Mutating a nanobody against bacterial ribosomal protein bL21

This site on bL21, a protein of the bacterial large ribosomal subunit, mixes acidic side chains with small and medium aliphatic ones, spread over strands and loops. A binder has to cover the nonpolar parts while leaving nearby carboxylates and backbone groups with hydrogen-bonding partners, whether its own atoms or water.

Target sequence: MYAIIADGGRQYKVEEGQELEIDLRDVNAGDEITFDRVLTISSDEGVKVGQPVVEGALVTAEVIAEIKGEKIYVQKFRRRKNSKRRTGHRQRYTKVRVSSITG

Starting nanobody: QVQLVESGGGLVQAGGSLRLSCAASGSDGAFSYMGWYRQAPGKQRDFLAVIYEDGRENYADSVKGRFTISRDNAKNTAYLQMNSLKVEDTAVYYCAAVYSDKNGRLYWGQGTQVTVSS

This is the structural model for those sequences.
Amino acid sequence: MYAIIADGGRQYKVEEGQELEIDLRDVNAGDEITFDRVLTISSDEGVKVGQPVVEGALVTAEVIAEIKGEKIYVQKFRRRKNSKRRTGHRQRYTKVRVSSITG
Amino acid sequence: QVQLVESGGGLVQAGGSLRLSCAASGSDGAFSYMGWYRQAPGKQRDFLAVIYEDGRENYADSVKGRFTISRDNAKNTAYLQMNSLKVEDTAVYYCAAVYSDKNGRLYWGQGTQVTVSS
């Protein structure tokens, strides 16, 4: 059984127990969350395809942690003085584990 | 801490009716939707009905015409009127609520048993 969800302009194919990294949310480890756009649910009983979403479908996940992605560098330039100053930055994400797919 | 408490479950004869309630307490915001789900022994949890903050409703085909969802936004409470109950409606019934913020925080009730006897 799997679902296709949309979040943050990305689509994910997910199964129960699967971990994924999504755009940062203001949530705590142990919280349960849902995804507001479930596009498809595929099960032994068939496939439900959303128009555009599967109404009443519930893909739930448990929040594991906030994590940081790969380090990227942000350069600043001063107009009067051309100096390179690199500031390290790591994009933050929310790591979750899919707990259930109901639809 | 948000708690959802279901009530109104019990034993009923086939053809009978029950009204379930789900009261949310301890919330710090509004819910975008509230819904009812059920799980029979050995089966996966099934969607039954959802009601959105704007009053829009949607139902699973298996219960359309027999079940009616409603909500009272002032009380943060959802209701499920179940008519023409059948033995196959026997299950634990769960309420779910999702905050209207972009974080998708979800809460479940503990469930209430509904048993339909023939």

Residues are numbered sequentially along each chain, without an antibody numbering scheme. All structures and changes in binding described here came from computation, and none was checked by experiment.

In the starting model, the nanobody's CDR3 lay along target strand residues Glu32 to Thr34 and reached the loop from Arg25 to Val27. Its CDR2 faced target Glu55. Framework residues Tyr37, Phe47 and Trp108 together covered target Gly56, Leu58 and Thr102. Each variant was made from the best design so far and compared with it, and all mutations were in the binder.

1. The first variant was Y52S+L106T. In CDR2, Tyr52 had hydrogen-bonded to target Glu55. In CDR3, Leu106 had paired its backbone with target Glu32 and packed against Glu32, Ile33, Thr34 and Thr60. Predicted affinity decreased sharply, and the variant could not be placed reliably on the target. Serine has far less reach than tyrosine, and threonine offers less nonpolar surface than leucine, so either mutation could have been responsible.

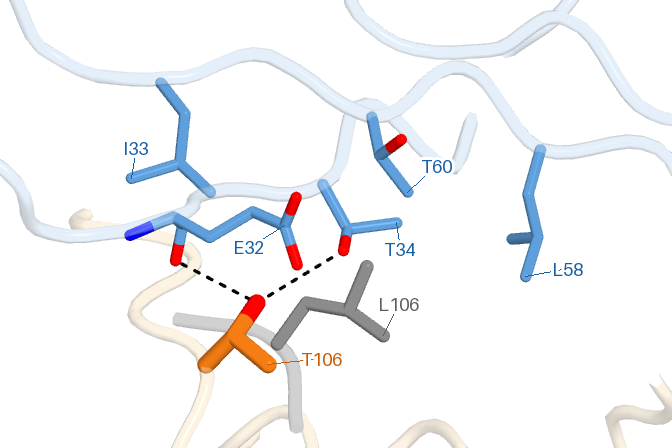
L106T is shown beside target Glu32, Ile33, Thr34, Leu58 and Thr60, with the old side chain gray, the new one orange and target residues blue. The close-ups each come from a single predicted structure, whose polar contacts are dashed; the discussion ignores those that don't recur across predictions.

2. G104S+R105I altered two adjacent CDR3 residues. Gly104 had made a backbone-to-backbone hydrogen bond with target Thr34, and Arg105 had rested against target Val27. The pair was computed to be strongly unfavorable, and no dependable complex emerged. A side chain at 104 may have disturbed the backbone pairing, while isoleucine removed a positive charge near an acidic surface. The two effects could not be separated.

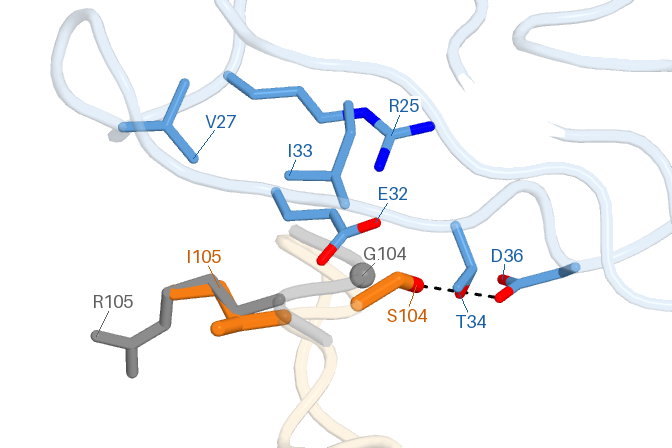
G104S+R105I is shown with target Arg25, Val27, Glu32, Ile33, Thr34 and Asp36.

3. N103Q lengthened a CDR3 amide by one methylene. Asn103 had hydrogen-bonded to target Arg25 through its own backbone and to the backbone of target Asp26, while packing against Asp26 and Val27. Predicted binding was reduced. Gln103 kept both hydrogen bonds but lost Val27. Elsewhere, binder Arg56 lost its salt bridge to target Glu55 and binder Tyr37 left target Leu58, although binder Tyr52 gained contacts with target Gly56 and Ala57. The longer side chain may have shifted the whole nanobody.

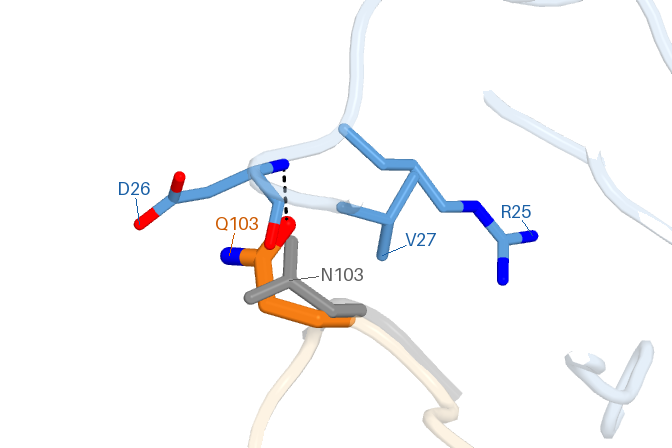
N103Q is shown with target Arg25, Asp26 and Val27.

4. N58V replaced a CDR2 asparagine that had packed against target Glu55 without hydrogen-bonding to it. Predicted affinity increased, and this variant became the best design so far. Val58 touched the same glutamate, so no new partner accounted for the gain. Valine plausibly suited the hydrocarbon stem of Glu55 better than an amide that gave up water for little return. Its preference for strand conformations may also have helped.

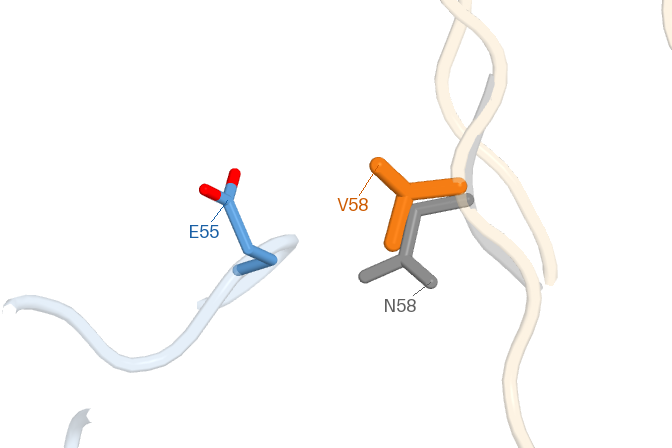
N58V is shown beside target Glu55.

5. Y33I+L106I was made on the Val58 design. Tyr33 in CDR1 had packed against target Leu58, and Leu106 had lain across the target strand around Ile33. The variant was superior by the score, and both mutations were carried forward with N58V. Ile33 of the binder made no lasting contact, whereas Ile106 kept all of leucine's interactions and also reached target Leu58. A beta-branched residue may have suited the strand-like pairing while taking over some of tyrosine's packing, but neither mutation was tested alone.

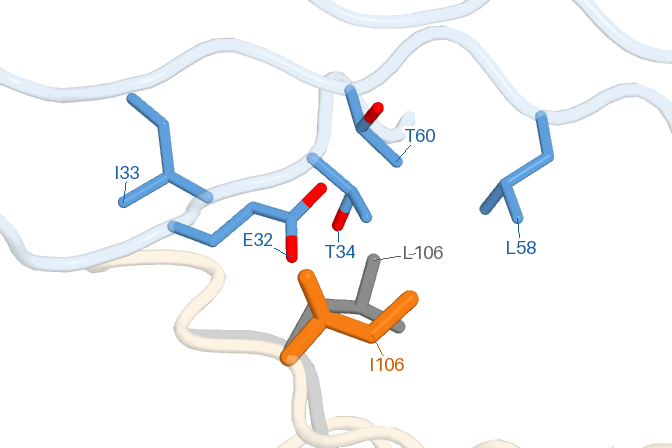
L106I is shown with target Glu32, Ile33, Thr34, Leu58 and Thr60.

6. R105K kept the positive charge of the CDR3 arginine that had leaned on target Val27. The computed effect was unfavorable. Lys105 moved to a salt bridge with target Asp31, and framework Arg45 formed another with target Glu32. Alongside other small shifts, binder Tyr37 lost target Thr102, Phe47 lost target Gly56, and Tyr52 lost its hydrogen bond to target Glu55. The new ion pairs, probably exposed to water, apparently did not repay those losses.

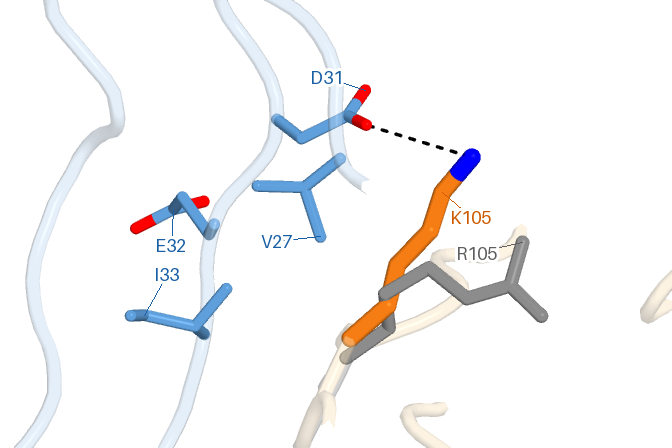
R105K is shown with target Val27, Asp31, Glu32 and Ile33.

7. A30I+V58N enlarged a CDR1 alanine that had no persistent contact and restored asparagine where valine had packed against target Glu55. Predicted binding was greatly reduced. Ile30 found no partner, and Asn58 sat against target Gly56 instead. Binder Arg105 gained a salt bridge to target Asp31, but the Tyr52 hydrogen bond and the contact of Ile106 with target Leu58 disappeared. Of the two mutations, the one at the interface seemed the likelier cause.

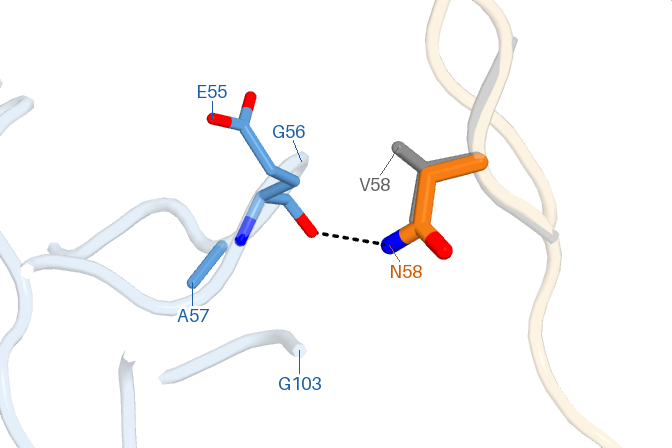
V58N is shown with target Glu55, Gly56, Ala57 and Gly103, with the old binder laid onto the new pose.

8. V58N was then made alone, removing only the valine next to target Glu55. Predicted affinity again decreased steeply. Asn58 once more lay against target Gly56, showing that this reversion was enough for a large loss without A30I. The result agreed with variant 4 and supported a preference for a compact nonpolar side chain here.

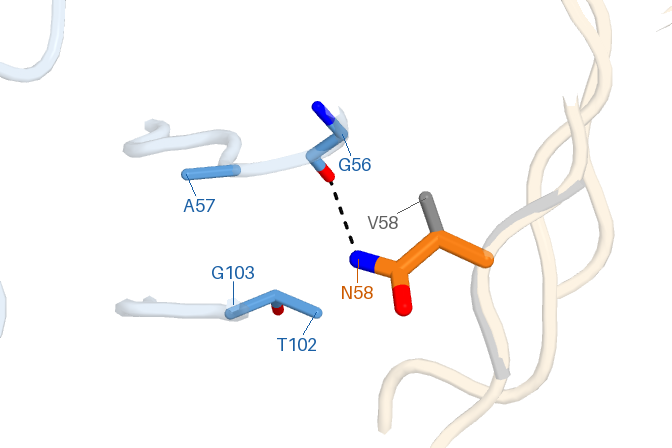
V58N is shown with target Gly56, Ala57, Thr102 and Gly103, with the old binder laid onto the new pose.

9. V58N+R105K changed both the valine on target Glu55 and the arginine on target Val27. This variant was inferior by the score, though less so than V58N alone. Asn58 now hydrogen-bonded to the backbone of target Gly56, and the Lys105 and Arg45 salt bridges returned. Binder Tyr37 lost target Leu58 and Thr102, while Phe47 moved from target Gly56 to Thr102. The added polar contacts may have softened the loss of valine, but they came with rearranged framework packing.

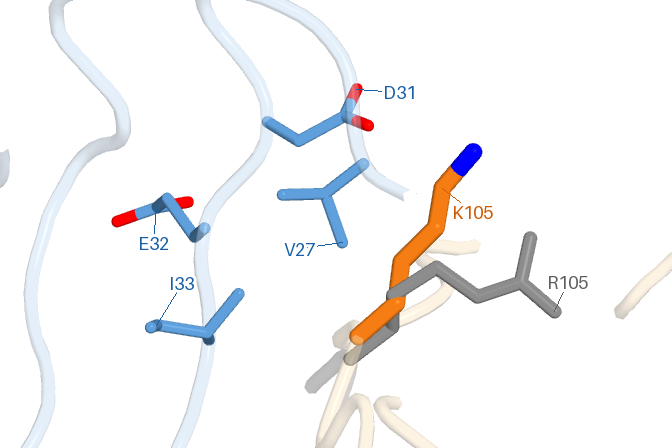
R105K is shown beside target Val27, Asp31, Glu32 and Ile33.

10. Y52F removed only the hydroxyl from the CDR2 tyrosine that had hydrogen-bonded to target Glu55. The mutation was computed to be highly unfavorable, and the model no longer settled on a credible binding position. Because the ring was retained, the result pointed to the hydroxyl. Phenylalanine could cover the carboxylate but could not donate a hydrogen bond to it.

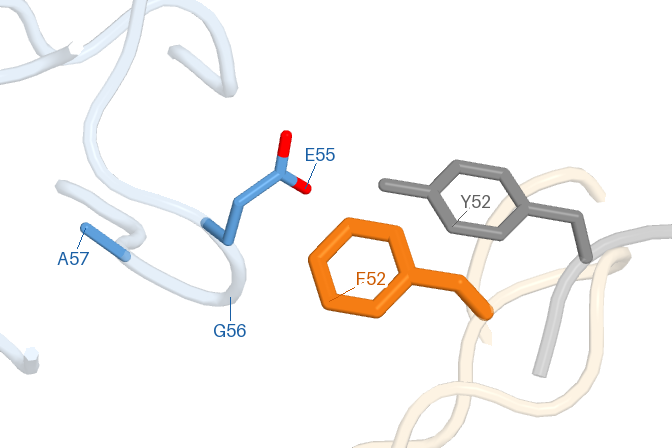
Y52F is shown with target Glu55, Gly56 and Ala57.

11. V50L+Y52F paired that hydroxyl deletion with a larger residue at CDR2 position 50, where valine had only grazed target Gly56. A large decrease in predicted affinity followed, again with no trustworthy complex. Y52F had done as much alone, so the variant showed mainly that extra nonpolar bulk nearby did not rescue it.

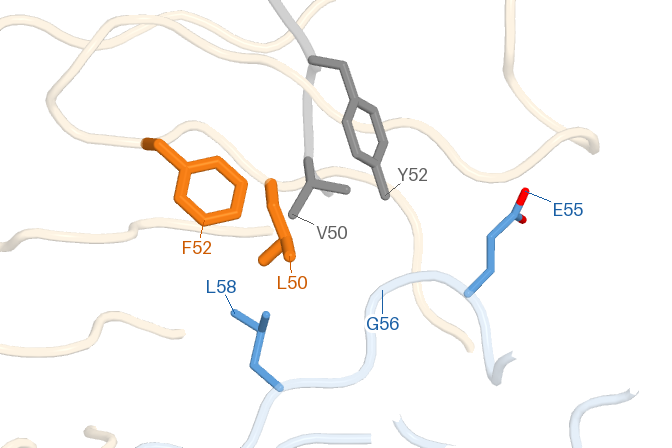
V50L+Y52F is shown with target Glu55, Gly56 and Leu58.

12. V50L by itself enlarged the valine at the edge of target Gly56 while leaving Tyr52 intact. Predicted binding was reduced. Leu50 still only brushed the glycine, so the contacts did not explain the loss. Leucine may have fitted less well among the nanobody's own side chains.

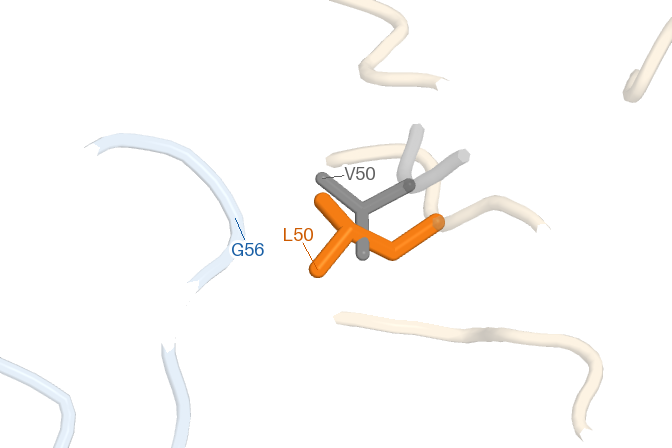
V50L is shown beside target Gly56.

13. Y52L+V58L put leucine at two CDR2 positions facing target Glu55, one of which had supplied a hydrogen bond and the other packing. By the score the variant was far inferior, and its position on the target was uncertain. Like serine and phenylalanine, leucine at 52 lacked tyrosine's long-reaching hydroxyl. That loss could have sufficed, leaving the effect of leucine at binder position 58 unknown.

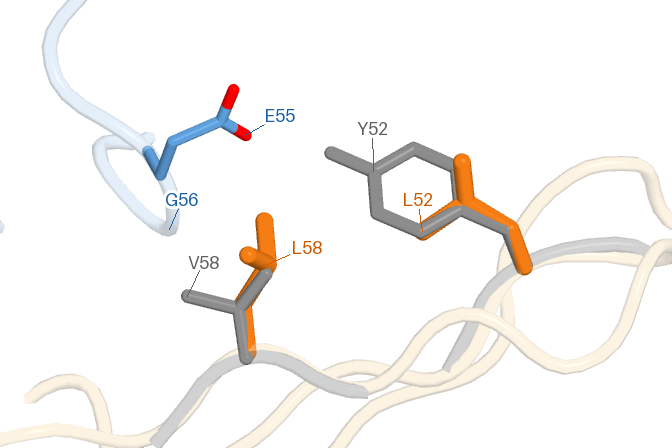
Y52L+V58L is shown with target Glu55 and Gly56, with the variant laid onto the earlier design's pose.

14. Y99L replaced a CDR3 tyrosine that had made no steady contact with the target. Predicted binding was essentially unchanged, and the mutation was not kept. Leu99 also stayed clear of the target, which suggested that this position contributed little despite lying in a binding loop.

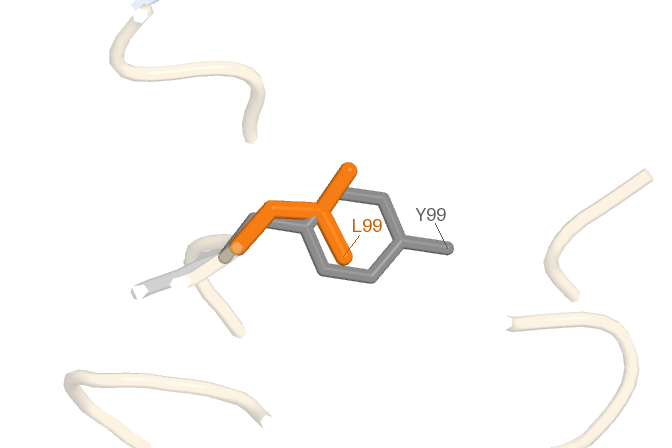
Y99L is shown with no target residue close enough to be drawn.

15. G104V added a branched side chain to the CDR3 glycine whose backbone had paired with target Thr34. Predicted affinity decreased markedly, and no convincing complex was found. Both variants that replaced this glycine had now fared badly, and this one isolated the position. The loop probably needed either the space or the backbone angles that glycine allows.

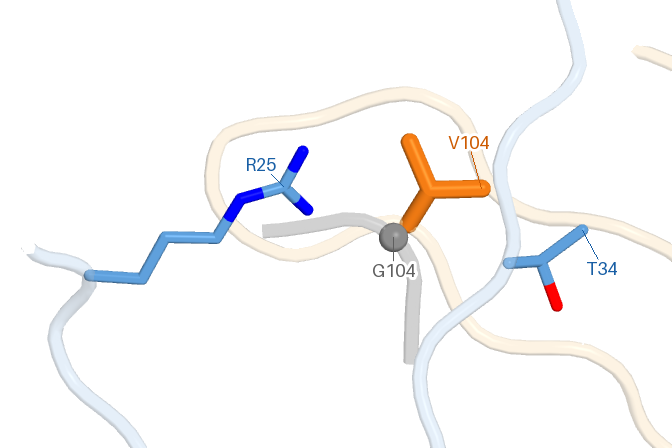
G104V is shown with target Arg25 and Thr34.

16. S32K+R105K placed lysines at a CDR1 serine with no regular contact and at the arginine on target Val27. The combination was computed to be unfavorable. Lys32 formed a salt bridge with target Asp36, adding to those of Lys105 and Arg45. However, binder Tyr37 lost target Leu58 and Thr102, and Phe47 left target Gly56 to take its place. Even the additional ion pair did not appear to compensate for the changes that accompanied Lys105.

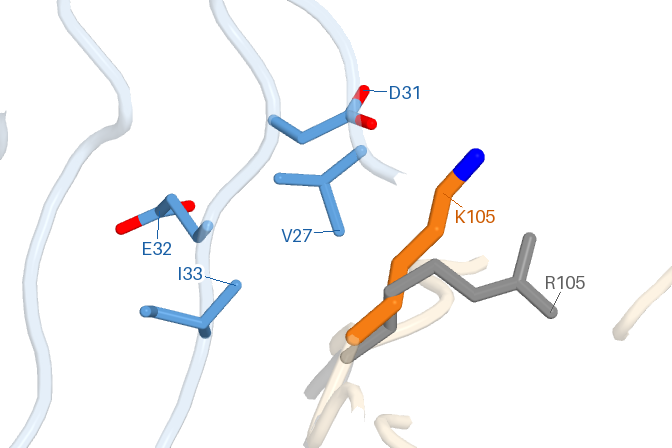
R105K is shown near target Val27, Asp31, Glu32 and Ile33.

17. G29S+R105K changed a CDR1 glycine that had not engaged the target, together with the arginine against target Val27. Once more, predicted binding was reduced. Ser29 made no stable contact, Lys105 paired with target Asp31, and the framework shifted as in variant 16. Every Lys105 variant had separated binder Tyr37 from target Thr102 and Phe47 from target Gly56, suggesting that the lysine drew the nanobody into a less favorable position.

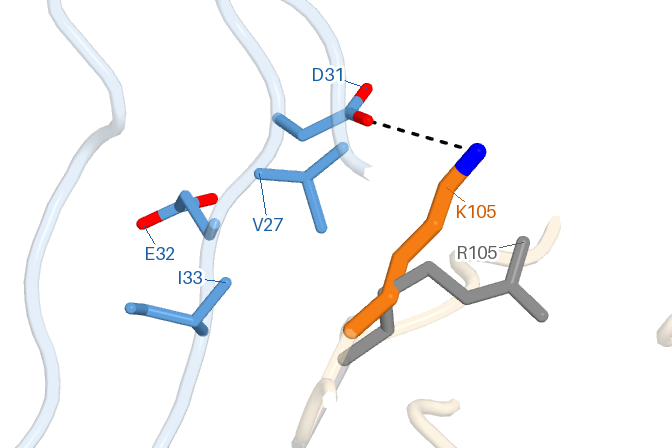
R105K is shown alongside target Val27, Asp31, Glu32 and Ile33.

18. R56S+V58N altered the CDR2 arginine that had formed a salt bridge with target Glu55 and the valine that had packed against it. Predicted affinity decreased greatly, and the complex could not be modelled with confidence. Asn58 alone had been costly but had still given a defined complex. Removing the charge therefore probably weakened the hold on Glu55 further, although R56S was not tested separately.

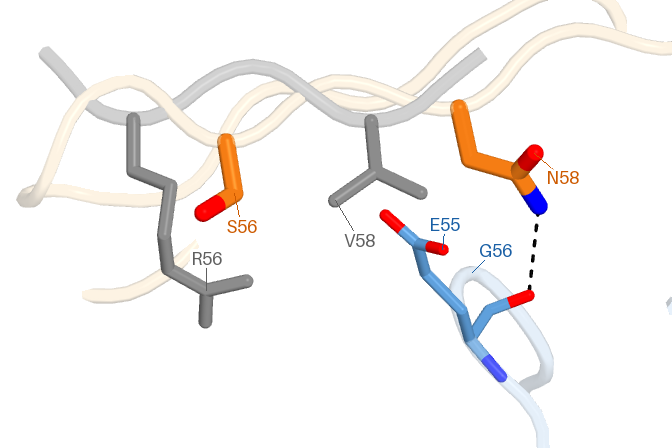
R56S+V58N is shown with target Glu55 and Gly56.

The best design overall was variant 5, carrying Y33I+N58V+L106I. It was far superior to the starting nanobody by the score, and its interface was predicted with moderate confidence. In its model, binder Val98 also packed against target Thr34, and Trp108 hydrogen-bonded to target Glu32.

Final nanobody: QVQLVESGGGLVQAGGSLRLSCAASGSDGAFSIMGWYRQAPGKQRDFLAVIYEDGREVYADSVKGRFTISRDNAKNTAYLQMNSLKVEDTAVYYCAAVYSDKNGRIYWGQGTQVTVSS

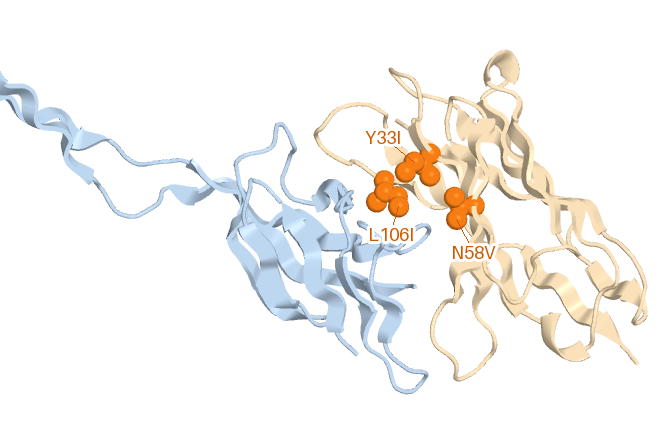
The final complex is shown with the target pale blue, the binder pale orange and the side chains that differ from the start as orange spheres.

The predictions favored a binder that surrounded target Glu55 with three kinds of side chain: tyrosine at 52 to donate a hydrogen bond, valine at 58 for compact nonpolar packing and, less certainly, arginine at 56 for charge. Along target Glu32 to Thr34, they favored backbone pairing through glycine at 104 and an aliphatic residue at 106, where isoleucine did well together with isoleucine at 33. The target loop around Val27 was best met by binder Asn103 and Arg105, while framework Tyr37, Phe47 and Trp108 covered target Gly56, Leu58 and Thr102.

The changes to avoid, by the same predictions, were removing the Tyr52 hydroxyl, adding a side chain at 104, restoring asparagine at 58 and lengthening residue 50 or 103. Lysine at 105 was also disfavored: although this surface was acidic, its extra salt bridges never improved predicted binding when the framework packing shifted with them.